Biochemist: The target is a carboxymuconolactone decarboxylase-like domain-containing protein.

Target sequence: MEQHKDPIQEEKKINKALVKFRKKSGAFAKKFLDAWREANNARYLTAKERELITLAVVLNKLCIPCIFKHVKLALKSGATPEEIIEATNLACALGGGIVYEYTAYVVEALELYSGED

Starting minibinder: SRLLRELRRMSIRELMRYLDQAQDFLYDISLEQDSVEAYELEQDASVFYHRLRDIEEAGDADAFEALIYSQYFQQFARDLQAVLEEYRRAQQ

In silico complex, binder last:
Amino acid sequence: MEQHKDPIQEEKKINKALVKFRKKSGAFAKKFLDAWREANNARYLTAKERELITLAVVLNKLCIPCIFKHVKLALKSGATPEEIIEATNLACALGGGIVYEYTAYVVEALELYSGED
Amino acid sequence: SRLLRELRRMSIRELMRYLDQAQDFLYDISLEQDSVEAYELEQDASVFYHRLRDIEEAGDADAFEALIYSQYFQQFARDLQAVLEEYRRAQQ
Repeated sequence: MEQHKDPIQEEKKINKALVKFRKKSGAFAKKFLDAWREANNARYLTAKERELITLAVVLNKLCIPCIFKHVKLALKSGATPEEIIEATNLACALGGGIVYEYTAYVVEALELYSGED
Repeated sequence: SRLLRELRRMSIRELMRYLDQAQDFLYDISLEQDSVEAYELEQDASVFYHRLRDIEEAGDADAFEALIYSQYFQQFARDLQAVLEEYRRAQQ
């Protein structure tokens, strides 16, 4: 049994609050989602490449729930753990030592969500 | 699951259309029922939609089969079935 917070439960708490934000914000939240969907509708990058880029960005934002979410989504996009580690390496090379500390969350997310491609 | 079997019988274009519509439906469910599950499944549906679009553009029938028989897709279909069943019960 874990003695600290459960990353899956923390993600669910955040997502529950984000659902409430969608409801409270109304039209703004919908337009934000539409913009995000349009960014993901890119034709020159594959879904896998886009998820790996997104992971590198959220690593540099030091967003723990985003890291867990985007490792999971990268796996679902077909990225291998090895590819996810390579994207993480690039994020660290540009982000420095504080981003390096956050790679622990990539490893933890891989252990939680890793499965067949 | 019954939904998984239905999804696996679809052509790639039919499945893409289904997932595109599912994203919008799951968004509405998330608001109507404060559903974390619908919220999370919406994101999954988006990823699978775009992965399928890449596969369709490449004409990669083996990748299509690998995707719809993957454990990730199987879990997605089971979770989606549960959310849709919960939604239907709430409408009664």

Structural biologist: All structures and binding effects here, however believable, are computed rather than measured.

Biochemist: What do the binder swaps Tyr27Gln and Asp44Ser do?

Structural biologist: They are predicted to be damaging. The tyrosine ring lies against target Arg22, Lys30 and Leu33, whereas glutamine only grazes the first two. Serine replaces a salt bridge to target Lys76 with a hydrogen bond. Either loss could matter.

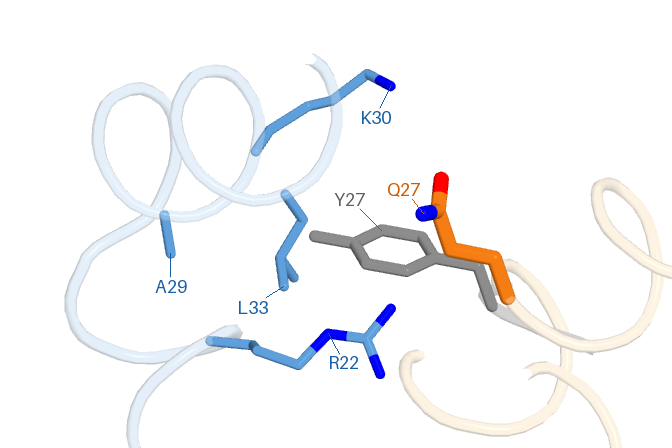
Tyr27Gln beside target Arg22, Lys30 and Leu33, with the old side chain gray, the new orange and target residues blue. These views use one predicted model apiece and draw its polar contacts as dashes; the text follows the consensus of the predictions, so the two can differ.

Biochemist: And Glu40Trp with Arg51Val?

Structural biologist: This mutant is also predicted to be damaging. Tryptophan touches target Lys12 but cannot keep glutamate's salt bridge to it. Valine stays against target Ser77 but lacks arginine's hydrogen bond to the Lys76 backbone.

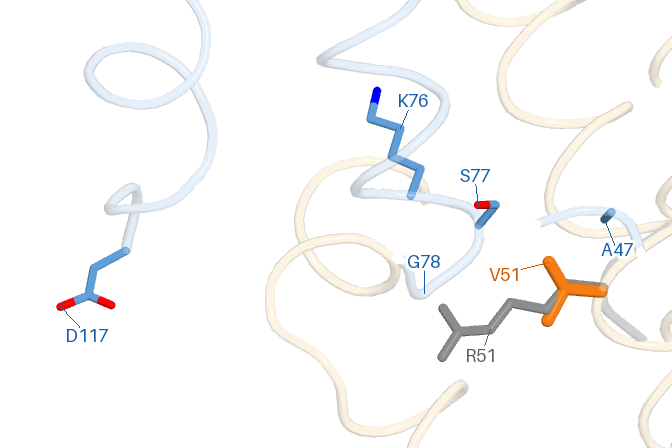
Arg51Val near target Lys76 and Ser77.

Biochemist: What about Gln33Leu and Val36Ala?

Structural biologist: The pair is predicted to be advantageous, and this mutant becomes the working design. Alanine keeps valine's contacts with target Asn15 and Lys16 and adds Lys12, while binder Glu40 gains a salt bridge to target Lys72. A smaller side chain may let the helix settle better. Position 33 has no lasting target contact either way, though leucine could contribute indirectly.

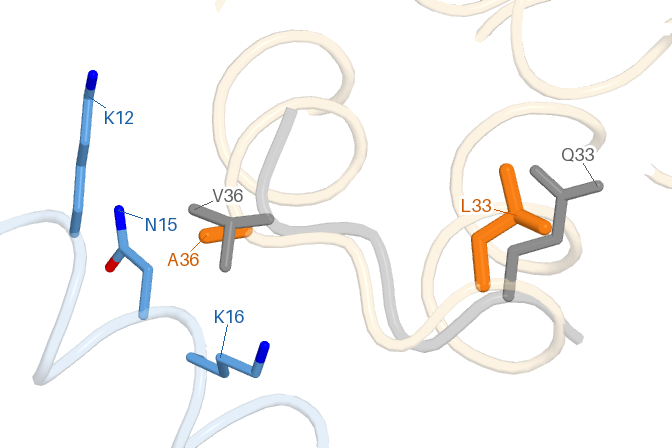
Val36Ala and Gln33Leu, with target Lys12, Asn15 and Lys16.

Biochemist: How do Glu42Asp and Gln71Asp fare?

Structural biologist: They are predicted to be damaging, for reasons the contacts leave unclear. Binder Asp42 retains the salt bridges to target Arg22 and Arg37, and position 71 loses only a faint touch on target Glu116.

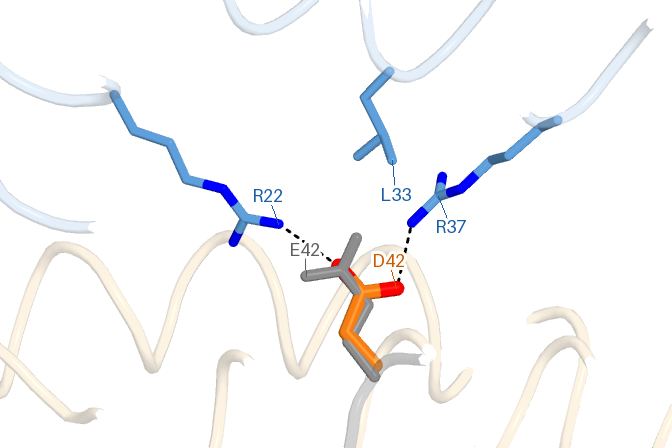
Glu42Asp with target Arg22 and Arg37.

Biochemist: Val47Ala with His50Asn?

Structural biologist: Together they are predicted to be damaging. Valine nestles against target Leu73, Lys76 and Ser77, and histidine hydrogen-bonds to the target's Asn40 backbone. Both smaller replacements merely skim the surface, probably leaving it underfilled.

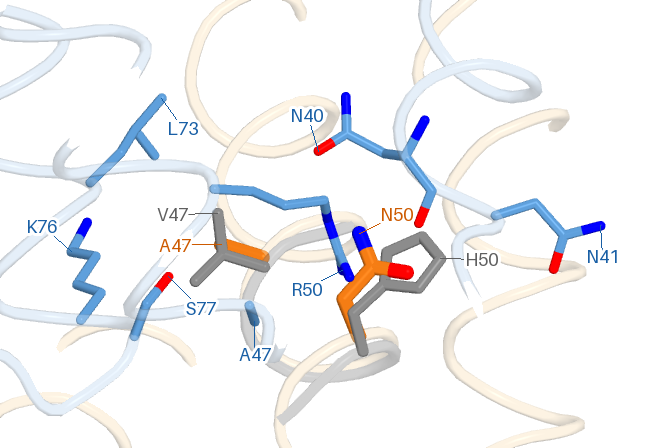
Val47Ala and His50Asn near target Asn40, Leu73 and Ser77.

Biochemist: What comes of Leu31Glu and Asp54Met?

Structural biologist: A strongly damaging effect is predicted. Leucine rests on target Arg22 and Lys23, but glutamate keeps only Lys23. Methionine gives up aspartate's hydrogen bond to the target's Ala47 backbone, a job suited to a short polar group. Binder Ser30 also loses its bond to target Arg22.

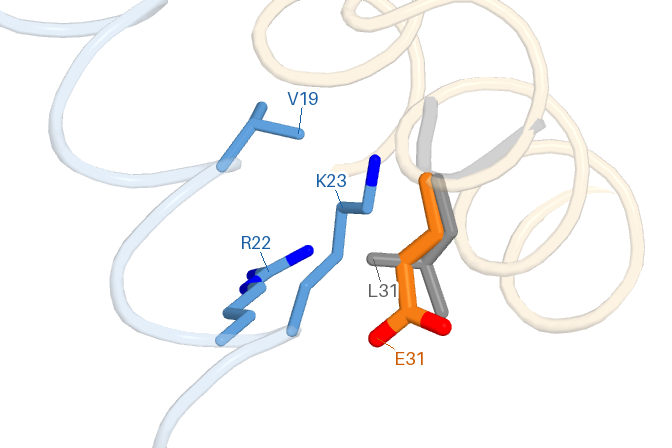
Leu31Glu beside target Arg22 and Lys23.

Biochemist: And Gln23His plus Ser30His?

Structural biologist: That mutant is predicted to be damaging. Binder His23 hydrogen-bonds to target Arg37, and His30 keeps serine's bond to target Arg22 while adding contact with Val19. However, binder Glu42 loses its salt bridge to Arg37, which may outweigh the gains.

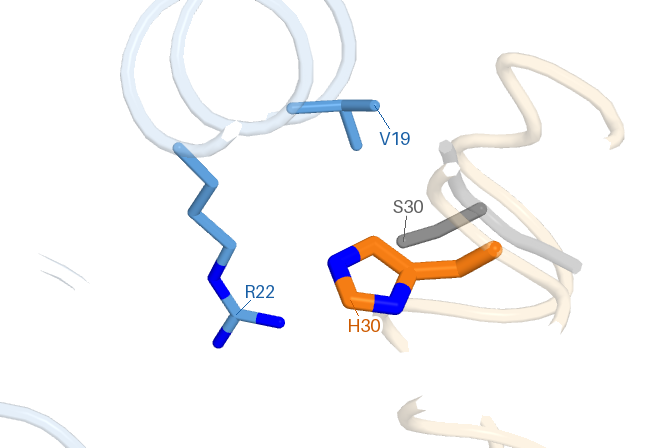
Ser30His with target Val19 and Arg22.

Biochemist: What about Tyr27Trp and Asp54Ser?

Structural biologist: These swaps are predicted to be damaging. Tryptophan keeps tyrosine's partners and reaches target Ala29 too, but serine drops the hydrogen bond to the target's Ala47 backbone. That loss is a plausible cause, although the bulkier ring may share responsibility.

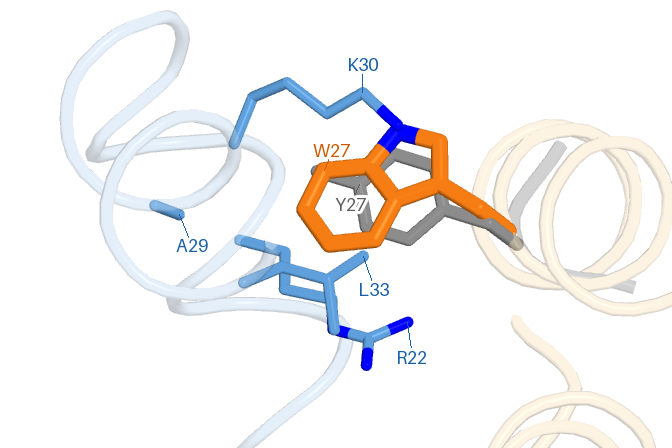
Tyr27Trp near target Arg22, Ala29, Lys30 and Leu33.

Biochemist: Glu42Lys with Arg51Tyr?

Structural biologist: This is predicted to be strongly damaging. Reversing the charge at 42 removes the salt bridges to target Arg22 and Arg37, which would tend to repel lysine. Tyrosine leans on target Ser77 and Gly78 but forfeits the bond to the Lys76 backbone.

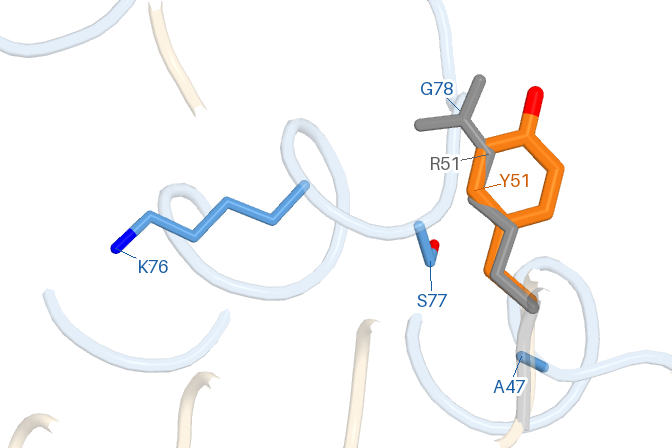
Arg51Tyr beside target Lys76, Ser77 and Gly78.

Biochemist: How about Gln43Asp and Arg53Leu?

Structural biologist: They are predicted to be tolerated, with no clear change, and are not kept. Aspartate turns a simple contact with target Lys69 into a salt bridge. Leucine loses arginine's hydrogen bonds to target Asn41 and Ala42, but removes a positive charge near target Arg50. These effects may cancel.

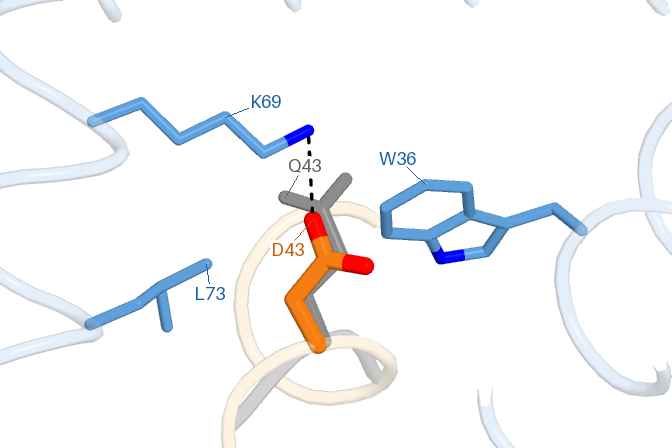
Gln43Asp with target Lys69 and Leu73.

Biochemist: And Ser46Glu with Gln71Arg?

Structural biologist: This combination is predicted to be advantageous, so both swaps join the working design. Serine makes no lasting contact, whereas the longer glutamate hydrogen-bonds to target Trp36 and Asn40. Position 71 only brushes the target around Glu116, before and after. Glutamate's reach is the likelier explanation, but no mutant separates the two.

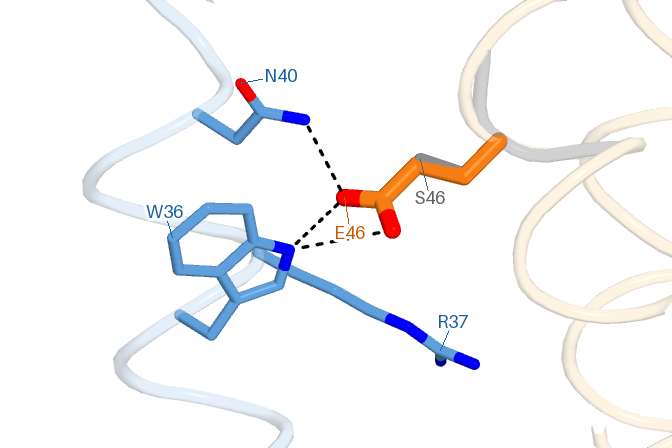
Ser46Glu near target Trp36 and Asn40.

Biochemist: What do Glu42Thr and Phe48Arg do?

Structural biologist: They are predicted to be strongly damaging. Threonine abandons the salt bridges to target Arg22 and Arg37. Where phenylalanine lies against target Lys76, arginine brings a like charge. Both probably suit this basic surface poorly.

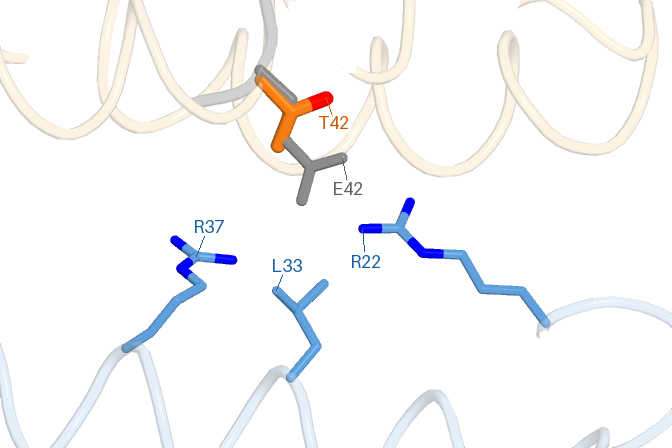
Glu42Thr with target Arg22 and Arg37.

Biochemist: Ser30Gly plus His50Tyr?

Structural biologist: The mutant is predicted to be tolerated, about level with the working design, which stays. Glycine loses the hydrogen bond to target Arg22, and tyrosine trades the bond to the target's Asn40 backbone for contact spanning Asn40 and Asn41. Neither bond seems indispensable, though new contacts from binder Arg71 may compensate.

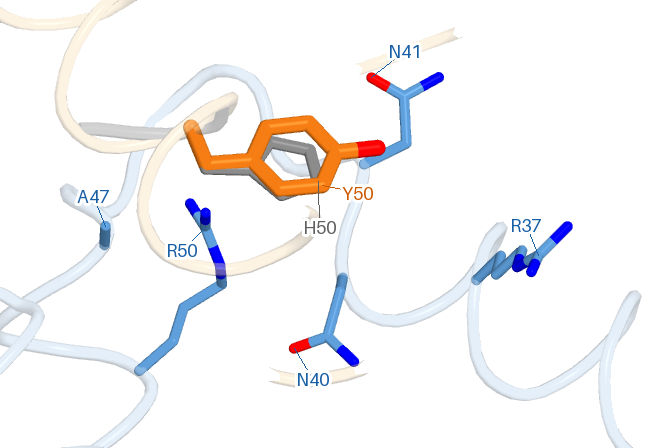
His50Tyr beside target Asn40 and Asn41.

Biochemist: How do Tyr27Phe and Arg71Leu fare?

Structural biologist: The prediction is that they are damaging. Phenylalanine keeps the contacts with target Arg22, Lys30 and Leu33, and leucine meets target Glu116 more fully than arginine does, so the contacts offer no clear explanation.

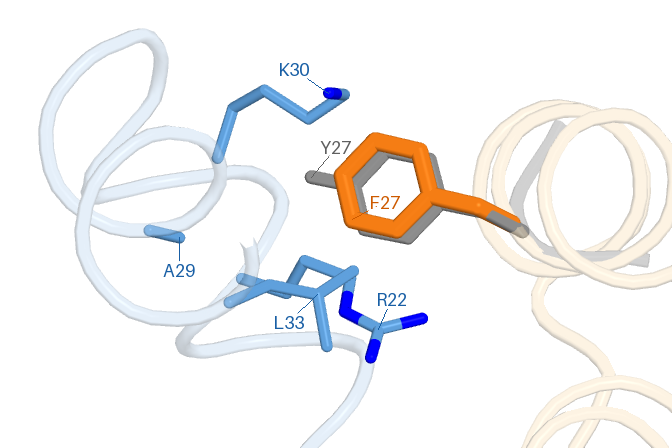
Tyr27Phe with target Arg22, Lys30 and Leu33.

Biochemist: And Asp34Glu with Arg53Pro?

Structural biologist: This pair is predicted to be damaging. Glutamate keeps the salt bridge to target Lys23, but a backbone hydrogen bond with target Lys16 disappears. Proline sheds the bonds to target Asn41 and Ala42. So does leucine in the tolerated mutant, which suggests strain from proline in the helix, or the change at 34.

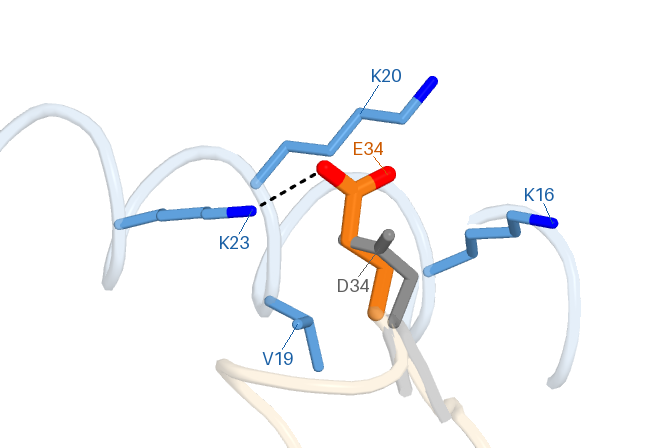
Asp34Glu near target Lys16 and Lys23.

Biochemist: What about Tyr27Leu and Glu40Ile?

Structural biologist: They are predicted to be strongly damaging. Leucine keeps target Arg22 but lacks the ring's reach to Lys30 and Leu33. Isoleucine touches target Glu11 and Asn15 but sacrifices the Lys72 salt bridge. Removing an acid from beside Glu11 apparently cannot make up for these losses.

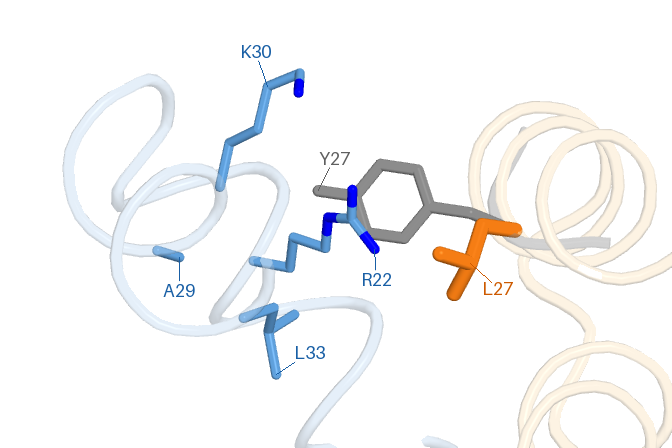
Tyr27Leu beside target Arg22, Lys30 and Leu33.

Biochemist: Glu40Lys with Glu42Asp?

Structural biologist: Here too a strongly damaging effect is predicted. Binder Asp42 still pairs with target Arg22 and Arg37, but lysine loses the bridge to target Lys72. The other Glu42Asp mutant suffers less, which points to the charge reversal, although the accompanying swaps differ.

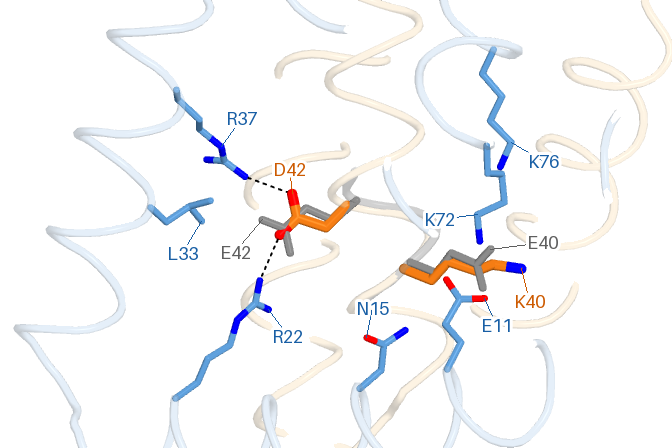
Glu40Lys and Glu42Asp with target Arg22, Arg37 and Lys72.

Biochemist: And Tyr39Lys plus Glu40Gln?

Structural biologist: That mutant is predicted to be strongly damaging. Lysine retains tyrosine's contacts with target Asn15, Leu18, Val19 and Arg22, but puts a positive charge beside that arginine. Neutral glutamine loses the salt bridge to target Lys72. Both plausibly worsen the charge match.

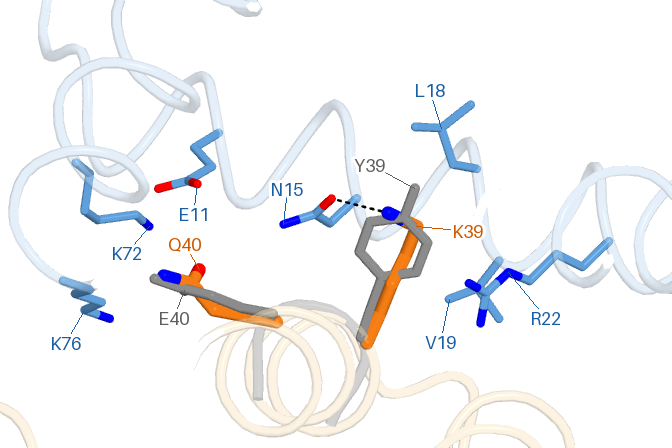
Tyr39Lys and Glu40Gln near target Asn15, Arg22 and Lys72.

Biochemist: Which design comes out best overall?

Structural biologist: The one carrying Gln33Leu, Val36Ala, Ser46Glu and Gln71Arg, a set predicted to be strongly advantageous over the start.

Its sequence: SRLLRELRRMSIRELMRYLDQAQDFLYDISLELDSAEAYELEQDAEVFYHRLRDIEEAGDADAFEALIYSRYFQQFARDLQAVLEEYRRAQQ

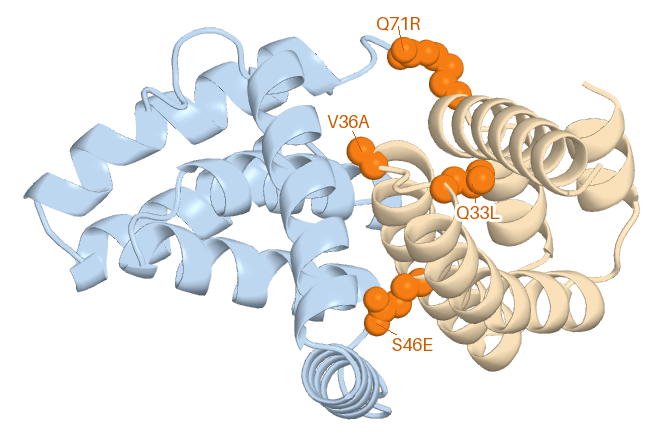
The final complex, target pale blue and binder pale orange, with side chains that differ from the start as orange spheres.

Biochemist: So what does this target want from a binder?

Structural biologist: The predictions favor acids facing its basic residues: binder Glu42 at target Arg22 and Arg37, Glu40 at target Lys72, and Asp44 at target Lys76. They also favor hydrogen bonds from binder Glu46 to target Trp36 and Asn40, and from binder Arg51 and Asp54 to the target backbone. For packing, the preferred binder has tyrosines at 27 and 39, hydrophobic residues at 31, 47 and 48, and a small residue at 36. Positions 30, 43, 50 and 53 accept some changes.

Because the swaps come in pairs, these individual preferences are inferences. The predictions weigh most heavily against mutants that put positive charge at binder positions 39, 40, 42 or 48, and consistently against those that give up Tyr27, Glu40, Glu42 or Asp54.